Client: The target is UPF0122 protein Tlie_1426 from Thermovirga: MNRSDLEERTRVDRLFDVYGALLTEKQRIAFQMHQDEDLSLAESAELLNMTRQGVHDLYNRAKARLVKLENLLGFADIEQRYNDCLVKLMEICKESRVDLPEDLVLEIKKLTGLEIEEEEE

The starting minibinder is: PPPRTPLELIIEPALINLARAFRRALKAAGVDDEGIRRAVRNRKRRAQRWARERGLDVNLEAFEEIVLN

Consultant: Every structure and binding outcome here is a prediction from a modelled interface, not a measurement.

Client: The first trial changes the binder's A to V at position 25, where alanine grazes target L73. Would the variant bind less well than the start?

Consultant: Yes, it is predicted to bind less well, and has no reliable placement on the target. The branched side chain may need more room than is available.

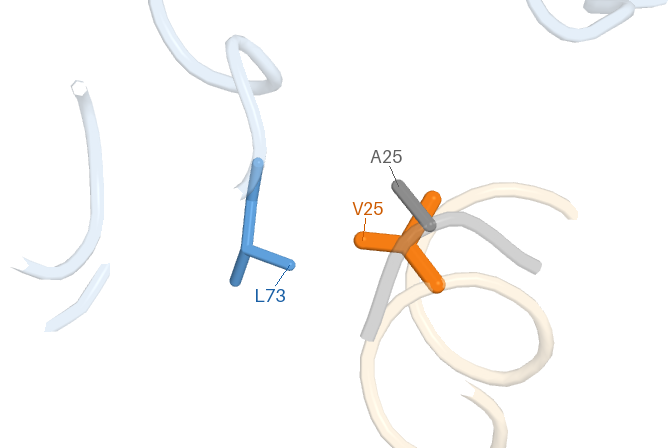
A to V at position 25 beside target L73, with the old side chain gray, the new one orange and the target blue. In every panel, a dashed line is a polar contact in that particular model; the text follows the consensus of the predictions, so the two can differ.

Client: Next come E to D at position 12, F to M at 22 and L to F at 56. E12 brushes target L114, F22 rests against target V18, Y19 and F75, and L56 meets target M90. Could these weaken the interaction?

Consultant: Yes, weakening is predicted, with no dependable pose. Losing the aromatic ring at 22 may matter, but the mutations cannot be judged separately.

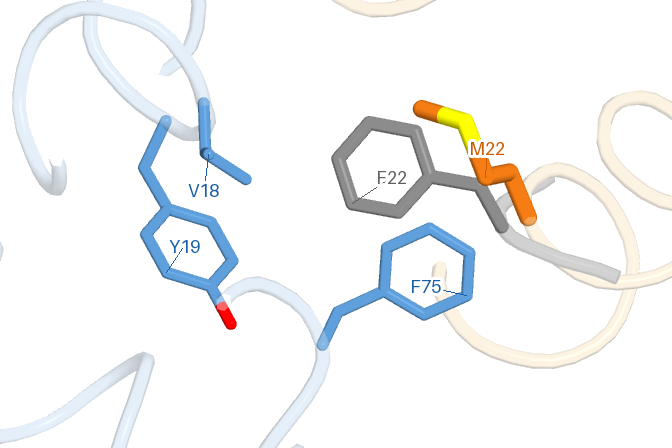
F to M at position 22, overlaid on the earlier pose, with target V18, Y19 and F75.

Client: Is binding gained or reduced with L to F at position 15, where leucine just reaches target L86?

Consultant: Reduced, in the prediction. The placement is uncertain, and that faint original contact does little to explain why.

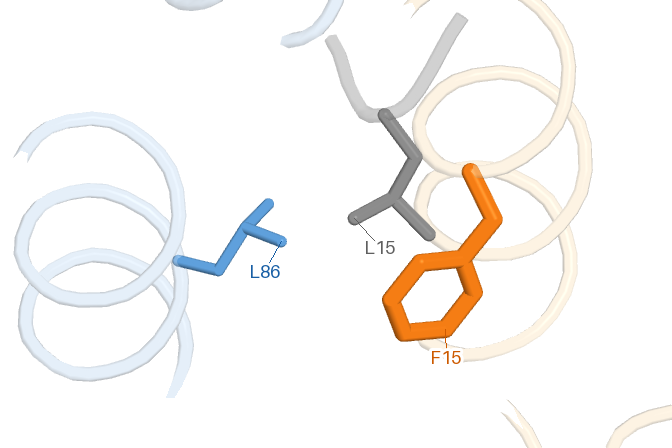
L to F at position 15, with target L86.

Client: Binder I11 lies against target L86. Would I to A at position 11 bind less well than the running best?

Consultant: Yes, the model expects so, and finds no convincing pose. Alanine probably leaves too little hydrophobic surface here.

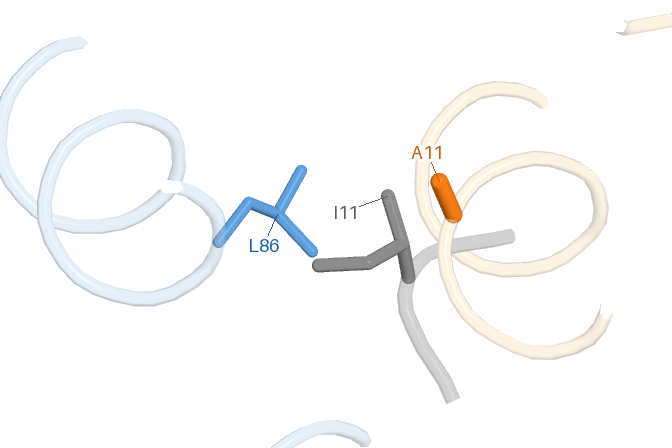
I to A at position 11, with target L86.

Client: Could L to Q at position 56, the loop residue touching target M90, weaken the interaction?

Consultant: Yes, that is the prediction, and the pose becomes unreliable. A polar amide is probably a poorer partner for methionine than leucine is.

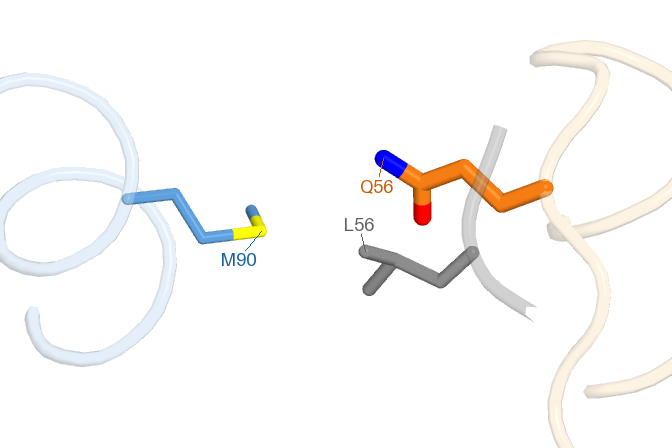
L to Q at position 56, overlaid on the earlier pose, with target M90.

Client: Binder L9 leans on target K109. Is binding gained or reduced with L to W at position 9?

Consultant: Neither; predicted binding is about the same, so the mutation is not kept. Tryptophan finds no steady partner, and binder P13 loses contact with target L114. The leucine's contact appears dispensable.

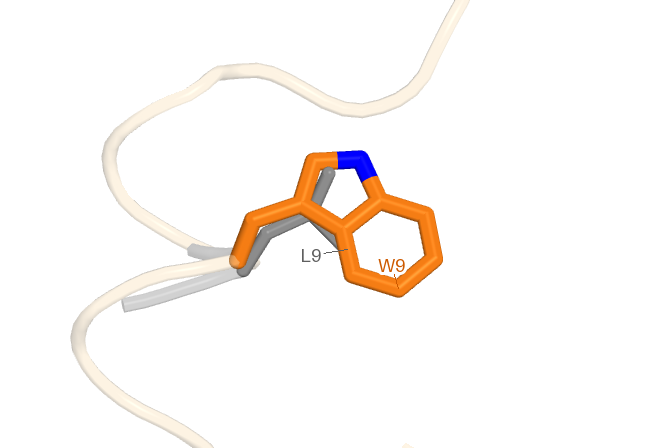
L to W at position 9, with the old binder overlaid on the new pose and no target residue near enough to draw.

Client: This trial combines E to Y at position 12, A to V at 14 and F to M at 22. E12 skims target L114, and F22 covers target V18, Y19 and F75. A14 nestles against target Y82 and L86, its backbone hydrogen-bonding to Y82. Would this bind less well?

Consultant: Yes, it is predicted to, with no trustworthy pose. Valine may crowd the close approach to Y82, or the missing ring at 22 may hurt, but neither is isolated.

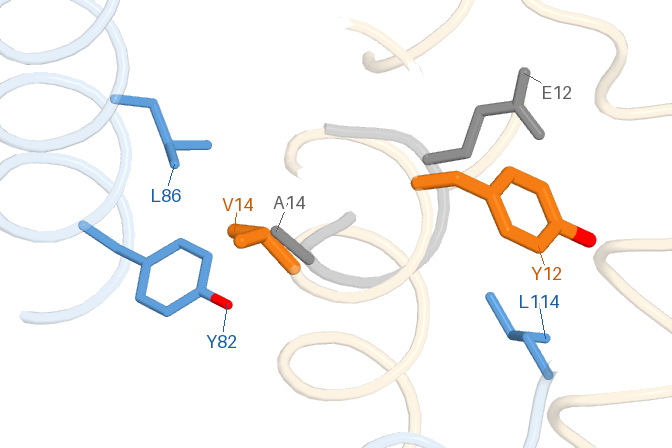
A to V at position 14 and E to Y at 12, overlaid on the earlier pose, with target Y82, L86 and L114.

Client: Could A to L at position 25, the alanine grazing target L73, weaken the interaction?

Consultant: Yes, computed binding weakens, and the placement is unclear. With valine also faring worse, this site seems to prefer a small side chain.

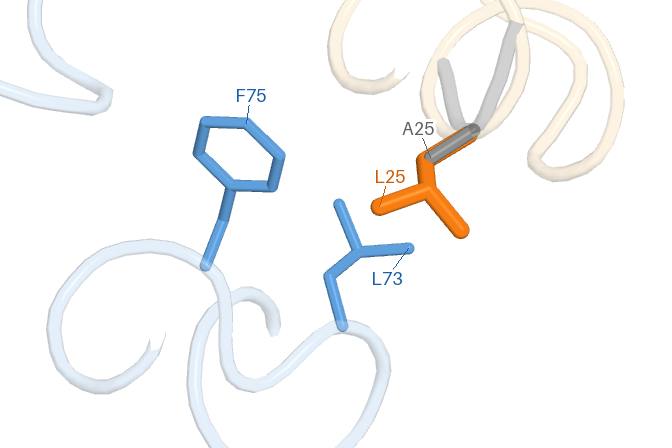
A to L at position 25, overlaid on the earlier pose, with target L73 and F75.

Client: Now take L to K at position 9, L to D at 18 and R to Q at 38. L9 touches target K109, L18 sits against target F75, E79 and Y82, and R38 hydrogen-bonds to the backbone of target A21. Is binding gained or reduced?

Consultant: Neither; it is predicted to stay similar, and the start remains the running best. K9 and Q38 have no lasting contacts, while D18 touches Y82 and forms a salt bridge with target R81. The binder shifts: its L7 trades target L89 and M90 for L104 and E107, and its I10 trades target V105 for L104. The new charge pair may offset the losses.

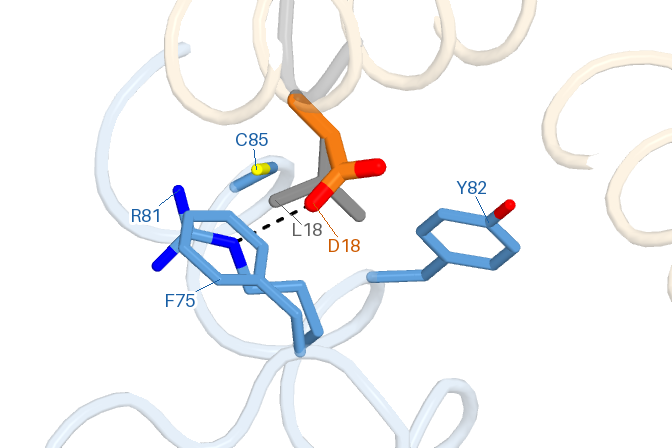
L to D at position 18, with the old binder overlaid on the new pose, and target F75, R81, Y82 and C85.

Client: Binder L26 lightly touches target L22 and L73. Would L to W at position 26 bind less well?

Consultant: Yes, weaker binding is expected, without a settled pose. The large indole ring may not fit between the helices.

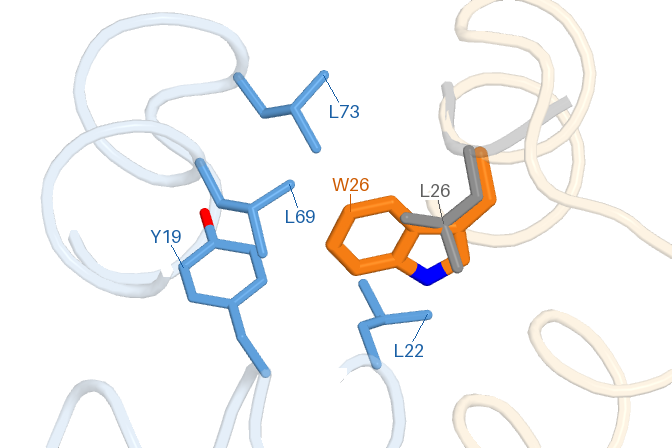
L to W at position 26, overlaid on the earlier pose, with target Y19, L22, L69 and L73.

Client: Next are I to V at position 16, R to Y at 20 and L to I at 56. I16 contacts target L114, R20 brushes target T112 and G113, and L56 meets target M90. Could these weaken the interaction?

Consultant: Yes, the model suggests they do, and offers no reliable pose. Reshaping two hydrophobic contacts may loosen the fit, though no single mutation can be blamed.

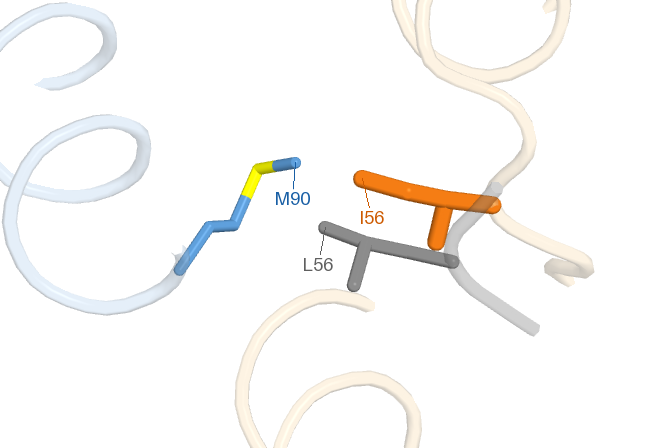
L to I at position 56, with target M90.

Client: Consider L to Y at position 7, R to S at 20 and A to F at 39. L7 lies on target L89 and M90, R20 skims target T112 and G113, and A39 grazes target A21 and L22. Is binding gained or reduced?

Consultant: Predicted binding is reduced, and the placement is doubtful. Either new ring could cause crowding, but their effects are mixed with the loss of arginine.

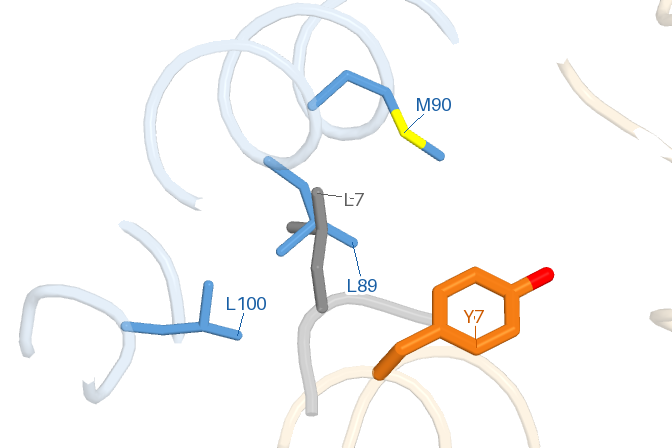
L to Y at position 7, with target L89, M90 and L100.

Client: Would L to E at position 56, replacing the leucine against target M90, bind less well?

Consultant: Yes, the prediction is weaker, with no secure pose. As with glutamine, a polar group probably suits this hydrophobic contact poorly.

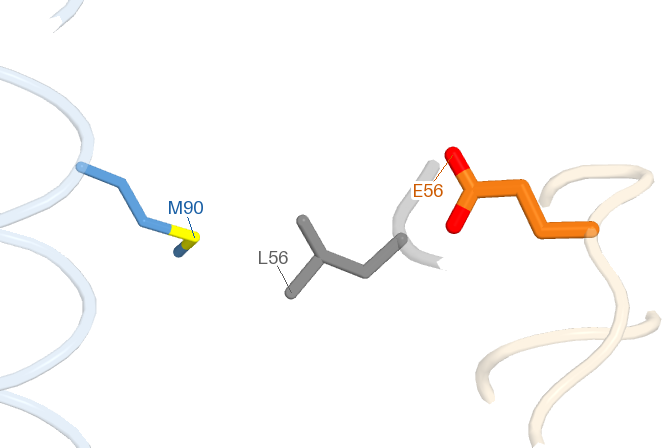
L to E at position 56, overlaid on the earlier pose, with target M90.

Client: Binder P13, in the first helix, rests on target L114. Could P to V at position 13 weaken the interaction?

Consultant: Unlikely; it is predicted to strengthen it greatly, and this becomes the running best. Valine contacts target K109 as well as L114. Binder L7 also gains target C93, and binder R43 gains target F75. Proline lacks the backbone NH that helical hydrogen bonding needs, so valine may regularize the helix while adding hydrophobic contact.

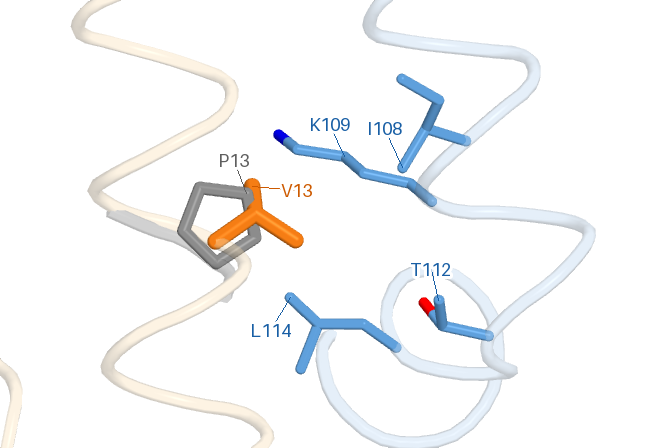
P to V at position 13, with target I108, K109, T112 and L114.

Client: On that design come I to V at position 11, A to L at 21 and R to Q at 43. I11 contacts target L86 and M90, binder A21 has no steady partner, and R43 touches target F75 and forms a salt bridge with target E79. Is binding gained or reduced?

Consultant: Gained, by prediction, so all three join the running best. V11 only grazes M90, and L21 just reaches target I78. Q43 stays against F75 and hydrogen-bonds to E79, suggesting that a neutral donor can serve there. Valine may retain bulk that alanine lacks at 11, but no mutation earns the credit alone.

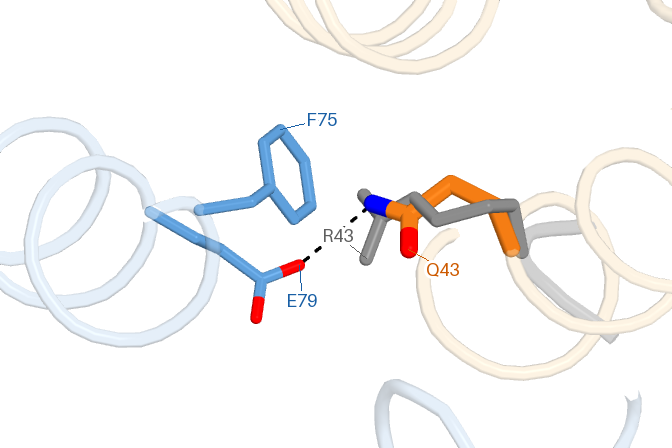
R to Q at position 43, with target F75 and E79.

Client: Binder A47, in the second helix, has no consistent target contact. Would A to S at position 47 bind less well than the running best?

Consultant: No, about as well in the model, and it is not carried forward. Serine also finds no steady partner, which probably explains the similar result.

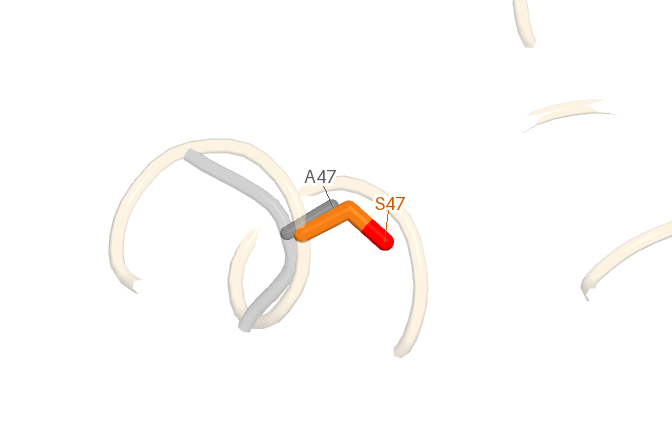
A to S at position 47, with no target residue near enough to draw.

Client: Which design is best overall?

Consultant: The one with V11, V13, L21 and Q43, which is predicted to bind far better than the start and has a confidently modelled interface: PPPRTPLELIVEVALINLARLFRRALKAAGVDDEGIRRAVRNQKRRAQRWARERGLDVNLEAFEEIVLN

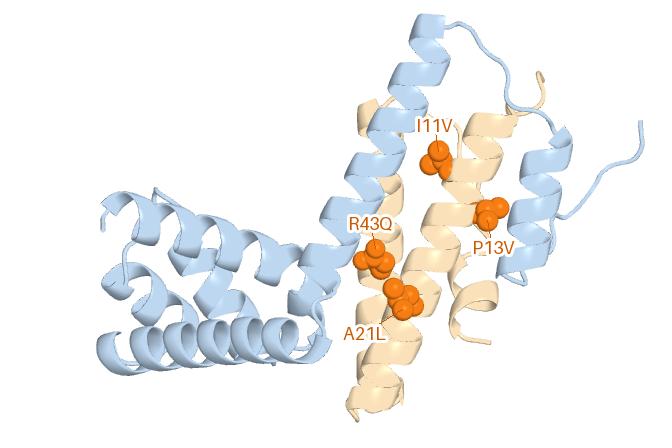
The final complex, with the target pale blue, the binder pale orange and side chains that differ from the start as orange spheres.

Client: What does this target want from a binder?

Consultant: The predictions favor a largely hydrophobic face on the first helix. Binder L7 and I10 cover the patch around target L89, M90, L100 and I108, while binder V13 and I16 meet target L114. Valine in place of proline at 13 is the clearest single gain. The binder's small A14 sits against target Y82, and its L18 and aromatic F22 meet target F75, although aspartate at 18 is tolerated in one combination with a shifted pose.

Polar contacts complete the modelled interface: binder N17 hydrogen-bonds to target T112, binder Q43 and R46 engage target E79, and binder R46 and R49 pair with target D17. Binder W50 and L56 give target M90 hydrophobic cover.

The predictions argue against polar replacements at 56, shrinking 11 to alanine, and added bulk at 15, 25 or 26. Positions 9 and 47 appear more forgiving.